# Reading a nanobody interface on toxin RelE

The nanobody covers a surface of toxin RelE made of a strand near the N terminus and the helices and loop that follow it. The strand offers backbone hydrogen bonds, while the side chains around it mix hydrophobic patches with charged and polar groups.

Target sequence: MDYKIKFLKNVTEKDLPSLPIKIESRVNKAIQERLTVDPVNLGEPLYHSFKGFRRLRVGDYRIMYCADTTKHEVTIVTIGHRDTIYEKALKVLKNHVFQ

Starting nanobody: QVQLQESGGGLVQPGGSLRLSCAASGFNLGSSAMYWVRQAPEKGLEWVSTIFGRGIFTYYKDSVKGRFTVSRDNAKNTLYLQMNSLKPEDAAQYYCAKSSLDIVVINGSDEDKIYRGQGTQVTVSS

Predicted complex (target, then binder):
């Protein structure tokens, strides 16, 4: 059962272009091979401020997403380095939710 | 303003090749996800291909995989679609497109929520 993958515009316009080329390639592979197939079991759930979101690890980088199992959709919210992704995610979620 | 202008269409025989071009202005093509879509007479808009800003993420409709190649030249703000081994079922008006939404879908098939140009006609006949 395949999930449709959606990206917030900040991911395609800012996050992906900012990654090292080899990391962007690995992120693409991870999304295509894992998140299209089993986004619930292949990613880790997040808690507290990020309840309802999940993350997938690609080296030192993280893909933050949510999965809608009823619609079979995955939305990629942000991608970033492990040291900065949660601060970045808070900024993205505040801007997106209130728009 | 987002402006898109397609060119390079024409008449070819089955098995032939065409290279479509898309001139973009009003936005940074190098950071934008772009689509190729097509429309045959009396049919809906059909997604063909998607390419992300640096050209690393490329996706194709199954029926065109191996025959079509999407690419970009960000210095020229231009998107391309190389179409090889053309079949009669590929005949259509071809458009390059950009999502008008804050969300990008890999198979951008929602024709009501995209910016596109006037298109370029591809005709395949013996």
């Amino acid at each position: 059962m395949d999930y449709k993958i959606k990206f917030l515009k900040n991911v395609t316009e800012k996050d992906l272009p900012s990654l090292p080329i080899k990391i962007e390639s690995r992120v693409n592979k991870a999304i295509q091979e894992r998140l299209t197939v089993d986004p619930v079991n292949l990613g880790e759930p997040l808690y507290h401020s990020f309840k309802g979101f999940r993350r997938l690890r690609v080296g030192d980088y993280r893909i933050m997403y949510c999965a809608d199992t009823t619609k079979h959709e995955v939305t990629i919210v942000t991608i970033g380095h492990r040291d900065t992704i949660y601060e970045k995610a808070l900024k993205v979620l505040k801007n997106h939710v209130f728009q | 303003q987002v402006q898109l202008q397609e060119s390079g269409g024409g008449l070819v025989q089955p098995g032939g090749s065409l290279r479509l071009s898309c001139a973009a202005s009003g936005f940074n093509l190098g950071s934008s996800a772009m689509y190729w879509v097509r429309q045959a007479p009396e049919k809906g808009l059909e997604w063909v291909s998607t390419i992300f800003g640096r050209g690393i993420f490329t996706y194709y409709k199954d029926s065109v995989k191996g025959r079509f190649t999407v690419s970009r030249d960000n210095a020229k703000n231009t998107l391309y679609l190389q179409m090889n081994s053309l079949k009669p079922e590929d005949a259509a008006q071809y458009y390059c497109a950009k999502s008008s939404l804050d969300i990008v879908v890999i198979n951008g098939s929602d024709e009501d929520k995209i910016y596109r140009g006037q298109g370029t006609q591809v005709t395949v006949s013996s």

Numbering runs sequentially along each chain and follows no antibody scheme. At the start, the binder's CDR3 lies along target residues K4 to K9, and its CDR2 reaches from target F7 across the helices to Q32. All structures here, and all verdicts on whether a replacement strengthens, weakens or maintains binding, are computed rather than measured.

## F57S

What happens when serine replaces the large aromatic F57 in the binder's CDR2?

Prediction: The mutant ranks higher than the start, and F57S is carried forward. The phenylalanine lies against target F7, L16, E24, V27, N28 and I31, whereas serine touches N28 and hydrogen-bonds to E24. Elsewhere, new hydrogen bonds join the backbone of binder T58 to target Q32 and binder N107 to the backbone of target Y3, although CDR3 loses contacts with target L8 and K9. A small polar residue may let the loops settle more favorably.

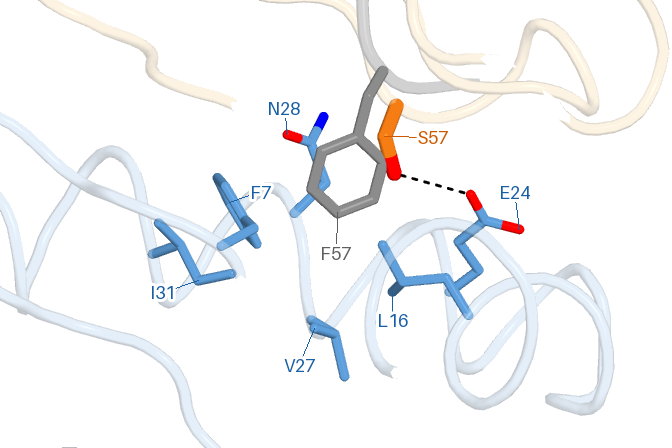
F57S, with the old side chain in gray, the new one in orange, and target F7, L16, E24, V27, N28 and I31 in blue. Each close-up shows one of several predicted models, with close polar atoms joined by dashes; only those that persist from model to model count as bonds in the text.

## R54V

How does the binder respond to valine in place of R54 in CDR2?

Prediction: It ranks about level with the best design so far, so R54 stays. Arginine forms a salt bridge with target E24 and hydrogen bonds to the backbone of L16, P17 and L19, while valine keeps only the packing against P17. New hydrogen bonds, from binder S57 to target N28 and from the backbone of binder Y60 to target Q32, may offset the loss.

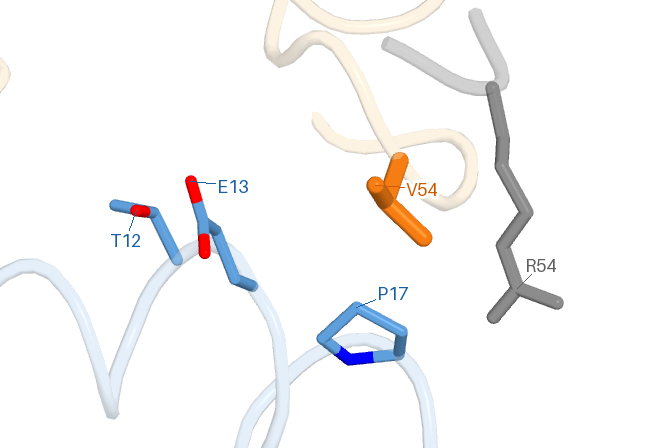
R54V near target T12, E13 and P17, with the old binder laid onto the new pose.

## S109A

Does removing the hydroxyl of S109 in CDR3 make a difference?

Prediction: Binding is expected to stay much the same, and the replacement is not kept. Serine only grazes target K4 and alanine makes no lasting contact, so there seems little to lose.

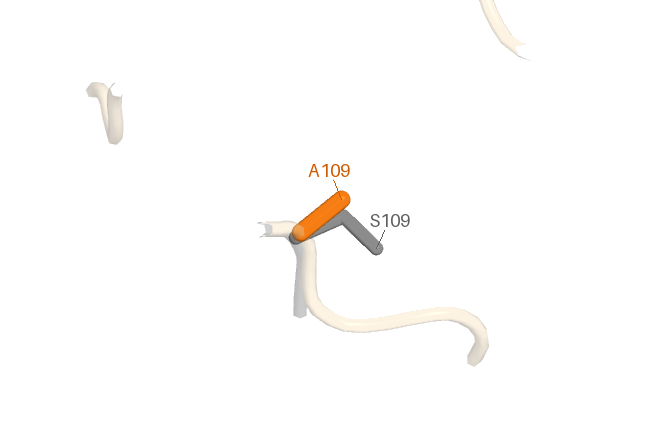
S109A, with no target residue close enough to be drawn.

## S57N

How does asparagine compare with serine at binder position 57?

Prediction: This mutant is a poorer predicted binder than the best design so far, and serine remains. Asparagine rests against target E24 and N28 but lacks serine's hydrogen bond to E24. Polarity alone appears insufficient, perhaps because the longer amide cannot position its donor as the hydroxyl does.

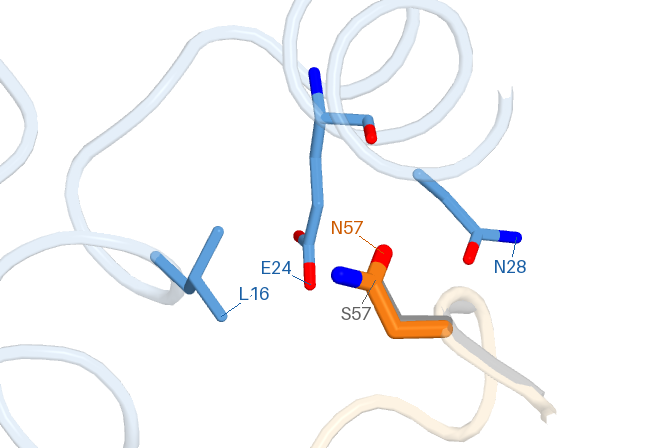
S57N beside target L16, E24 and N28.

## S31K and Y59L

What follows from pairing S31K in CDR1 with Y59L in CDR2?

Prediction: The pair is expected to hurt, and neither is kept. Binder position 31 stays peripheral, brushing target E13 as serine and T12 and E13 as lysine. Leucine at 59 still meets target Q32 but loses tyrosine's hydrogen bond and packing with N28, and the bond from binder T58 to target Q32 also goes. These losses are a plausible cause, though this mutant cannot separate the two replacements.

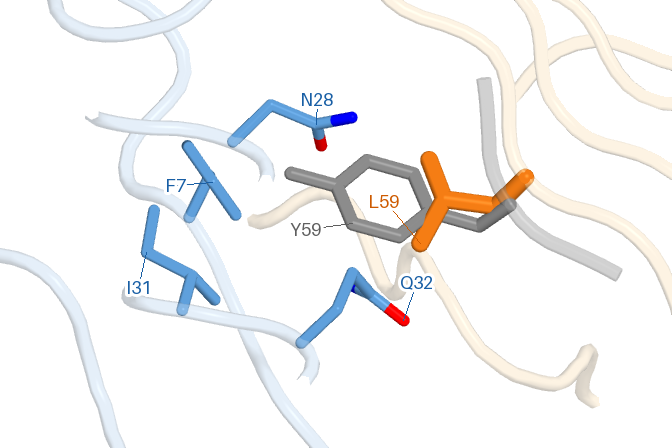
Y59L among target F7, N28, I31 and Q32.

## G53P

What is the effect of exchanging flexible G53 in CDR2 for proline?

Prediction: The result is a better predicted binder, which becomes the best design so far. Glycine has no stable contact, whereas the proline ring sits against target T12. Proline also restricts the backbone and may steady the loop between binder F52 and R54.

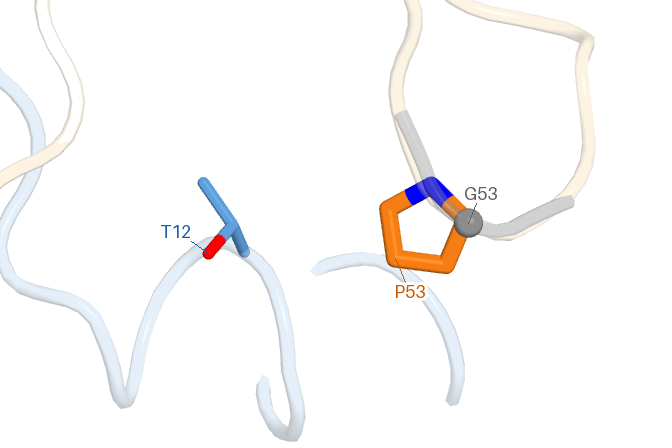
G53P next to target T12.

## F52T and D102E

Where does a mutant with F52T in CDR2 and D102E in CDR3 rank?

Prediction: It ranks far lower than the best design so far and is set aside. Binder F52 covers target F7, T12 and L16, while threonine merely skims E24 and N28. Hydrogen bonds from binder S57 and T58 disappear too. Glutamate at 102 preserves aspartate's backbone pairing with target K9, so the missing aromatic ring is the likelier cause, although neither replacement is tested alone.

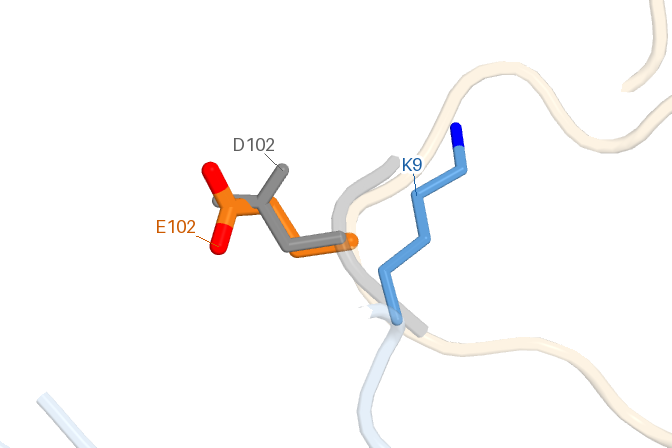
D102E beside target K9.

## S99R

How does the design fare with arginine in place of S99 in CDR3?

Prediction: S99R is expected to hurt greatly, so serine stays. Neither residue holds a contact with the target. Binder D62 comes near the similarly charged target D2, but the contacts do not explain so large a drop. One possibility is that the bulky arginine disturbs the shape of CDR3.

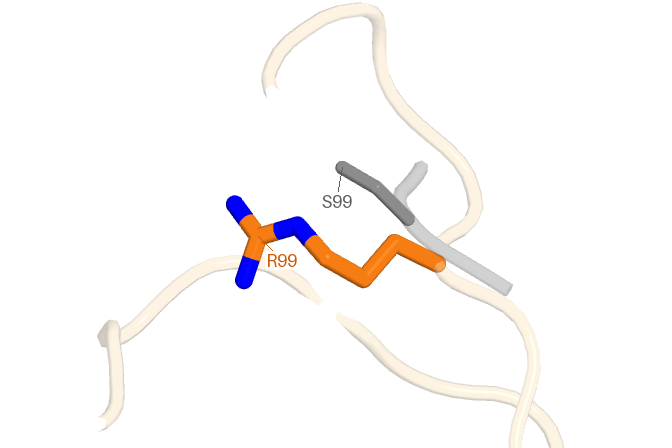
S99R, with no target residue near enough to appear.

## I56V

What does shortening I56 in CDR2 to valine do?

Prediction: The ranking is essentially unchanged, and I56 is retained. Both side chains lie against target I21, E24 and S25, although the mutant loses the hydrogen bond from binder T58 to target Q32. Either branched hydrophobic residue seems able to cover this part of the helix.

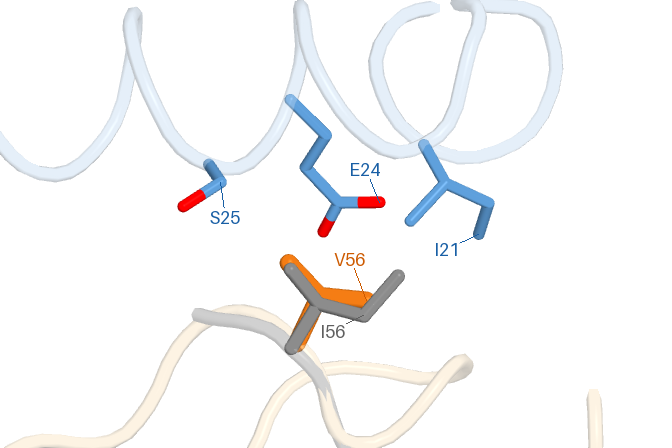
I56V against target I21, E24 and S25.

## S57Y and N107M

What comes of combining S57Y in CDR2 with N107M in CDR3?

Prediction: This is a much poorer predicted binder than the best design so far, and both replacements are dropped. Tyrosine touches target N28 and K29 but gives up serine's hydrogen bond to E24. Methionine cannot reproduce asparagine's hydrogen bonds to the backbone of target Y3 and I5, and only brushes Q32. Binder I56, T58 and Y59 lose contacts as well. Either replacement, or both, could be responsible.

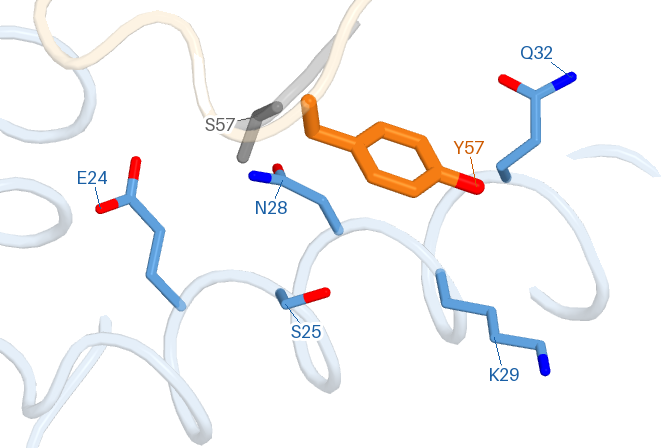
S57Y with target E24, S25, N28, K29 and Q32.

## S109N

Does an amide side chain at CDR3 position 109 alter the ranking?

Prediction: The mutant roughly ties with the best design so far and is not adopted. Like serine, asparagine makes only glancing contact with target K4, so the amide appears to find no new partner.

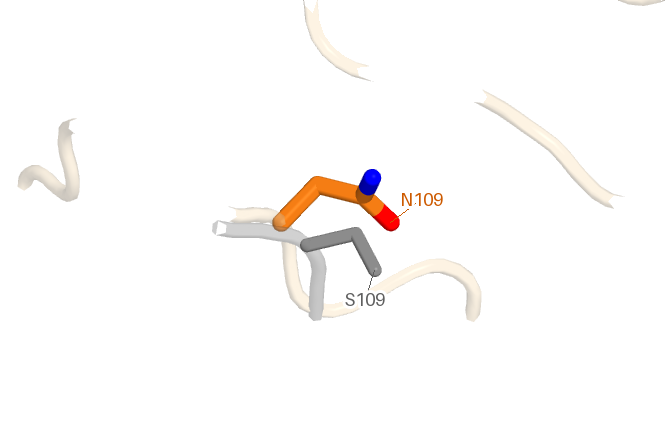
S109N, with no target residue within drawing distance.

## Y59L

What happens when Y59L is made alone, in the binder that now carries P53?

Prediction: It ranks far lower, and Y59 stays. Leucine again keeps the contact with target Q32 while losing the hydrogen bond and packing with N28. Tyrosine's reach and hydroxyl probably suit these polar helix residues. Y59L could therefore account for the earlier decline alongside S31K, though the backgrounds differ.

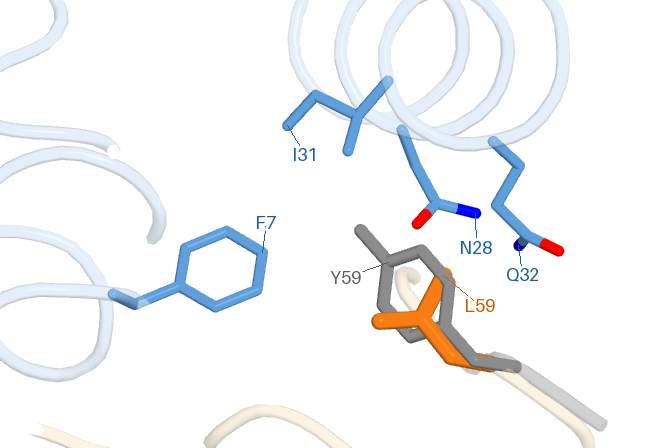
Y59L facing target F7, N28, I31 and Q32.

## G108S

How does the binder fare when G108 in CDR3 becomes serine?

Prediction: The replacement is expected to be neutral, and glycine is kept. Serine turns a marginal contact with target K4 into closer packing, which apparently adds little.

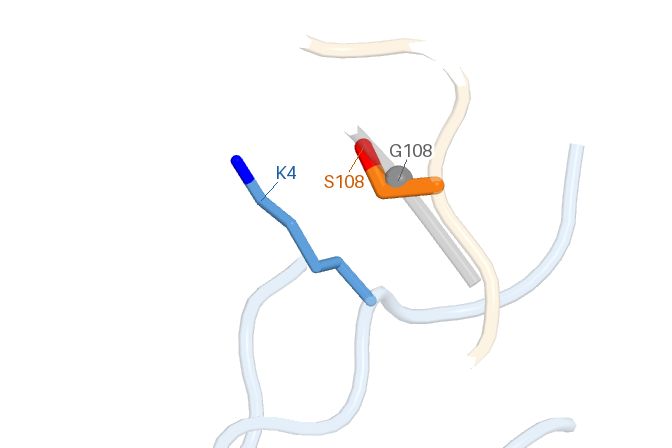
G108S next to target K4.

## S109I

What does hydrophobic isoleucine do at binder position 109?

Prediction: S109I is expected to help, and it joins F57S and G53P in the best design so far. The contacts do not explain why. Serine's faint touch on target K4 is gone, isoleucine has no persistent partner on the target, and binder D62 approaches the like charge of target D2. Since alanine and asparagine are neutral here, the larger branched side chain might support the loop's own structure.

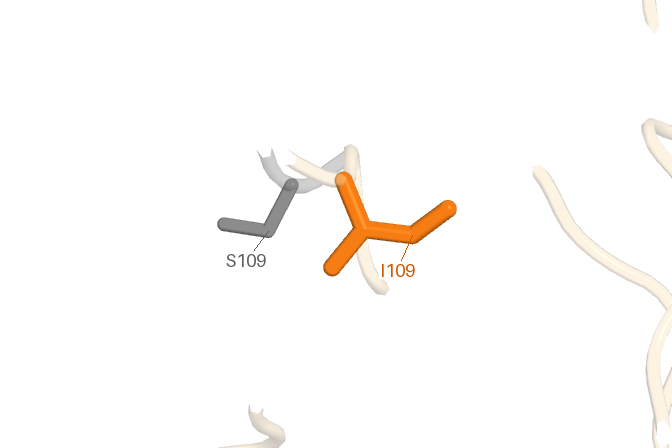
S109I, with no target residue close enough to show.

## A33Q and V104E

How do A33Q in CDR1 and V104E in CDR3 perform together?

Prediction: The mutant ranks far below the best design so far, and neither replacement is kept. Glutamine reaches target T12, where alanine has no contact. Glutamate retains valine's backbone pairing with target F7 and gains packing and a salt bridge with K9, but it leaves T12 and sits near the negative E13. Repulsion and the cost of partly burying a charge may outweigh the salt bridge, though A33Q could also contribute.

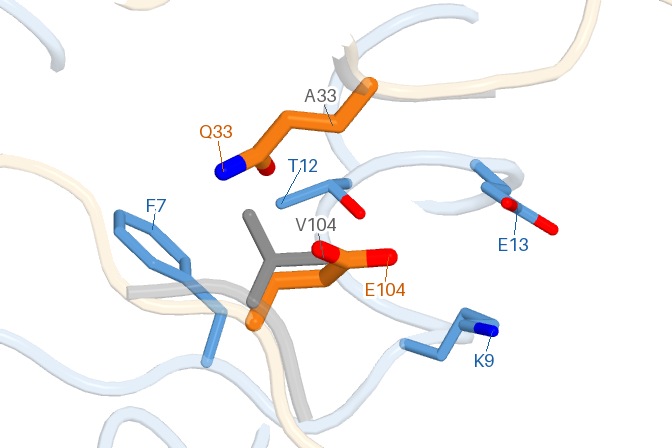
V104E and A33Q around target F7, K9, T12 and E13.

## F52Y and S99A

What results from adding a hydroxyl in CDR2 with F52Y and removing one in CDR3 with S99A?

Prediction: Together they give a poorer predicted binder, so F52 and S99 remain. Tyrosine keeps the ring's contacts with target F7 and L16 and hydrogen-bonds to N28, but both it and binder V104 lose their packing against target T12. Alanine drops serine's slight contact with target K9. Reduced coverage of T12 may matter, as may a change within CDR3, and the two cannot be separated here.

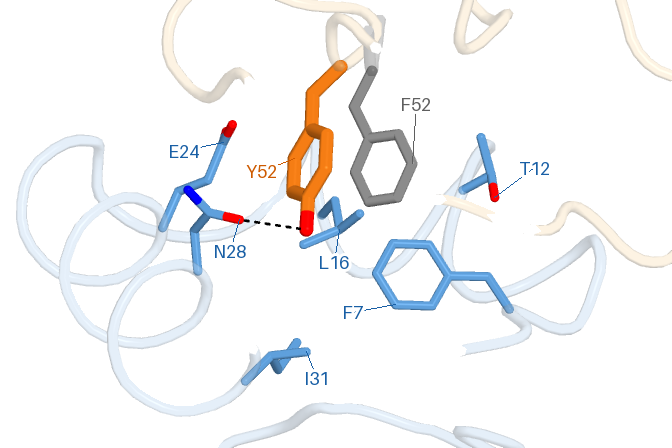
F52Y among target F7, T12, L16, E24, N28 and I31.

## S31H and L101G

Where does the combination of S31H in CDR1 and L101G in CDR3 rank?

Prediction: It ranks higher than the best design so far, and both replacements are kept. The contacts offer no clear reason: histidine, like serine, just grazes target E13, and glycine makes the same backbone hydrogen bond to target K9 that leucine makes in the parent design. Glycine might ease the bend of CDR3, but neither replacement can be credited alone.

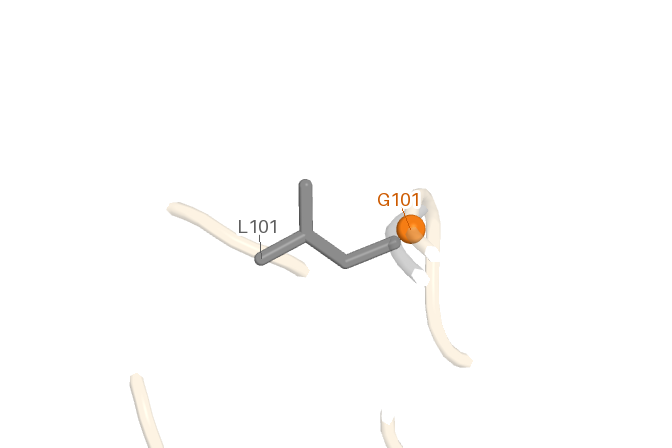
L101G, with no target residue near enough to be drawn.

## What RelE wants from a binder

The best design overall carries S31H, G53P, F57S, L101G and S109I. It ranks far higher than the start, and its interface is predicted with confidence.

Its sequence: QVQLQESGGGLVQPGGSLRLSCAASGFNLGHSAMYWVRQAPEKGLEWVSTIFPRGISTYYKDSVKGRFTVSRDNAKNTLYLQMNSLKPEDAAQYYCAKSSGDIVVINGIDEDKIYRGQGTQVTVSS

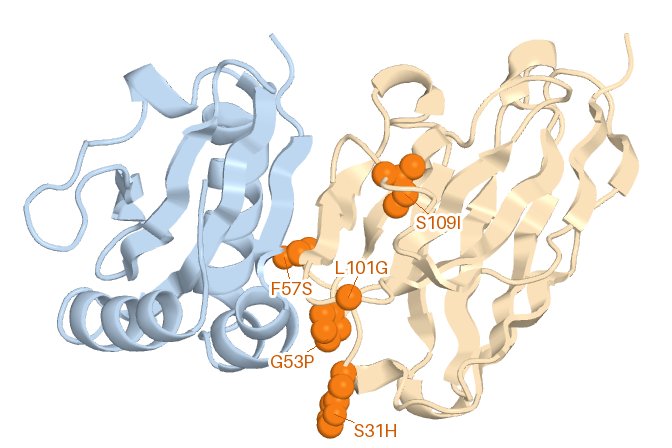
The whole final complex, with the target in pale blue, the binder in pale orange, and side chains that differ from the start as orange spheres.

In CDR2, the predictions favor phenylalanine at 52 over target F7, T12 and L16, proline at 53 against T12, a small hydroxyl-bearing serine at 57 for E24, and tyrosine at 59 for N28 and Q32. Position 56 accepts isoleucine or valine, and position 54 tolerates valine despite arginine's extensive polar contacts.

In CDR3, the favored design follows the target strand through backbone hydrogen bonds from binder positions 101, 102, 104 and 106. Hydrophobic side chains at 103 to 106 add packing, binder N107 bonds to the backbone of target Y3, and binder D110 forms a salt bridge with target K4. Isoleucine at 109, and histidine at 31 together with glycine at 101, are also favored for reasons the contacts leave open.

The predictions argue against phenylalanine or asparagine at binder position 57, leucine at 59 and arginine at 99. Replacing F52, putting tyrosine at 57, charging position 104 and removing the amide at 107 also look unfavorable, though each is seen only alongside another replacement. Across this surface, a larger side chain or an added contact does not by itself make a better predicted binder.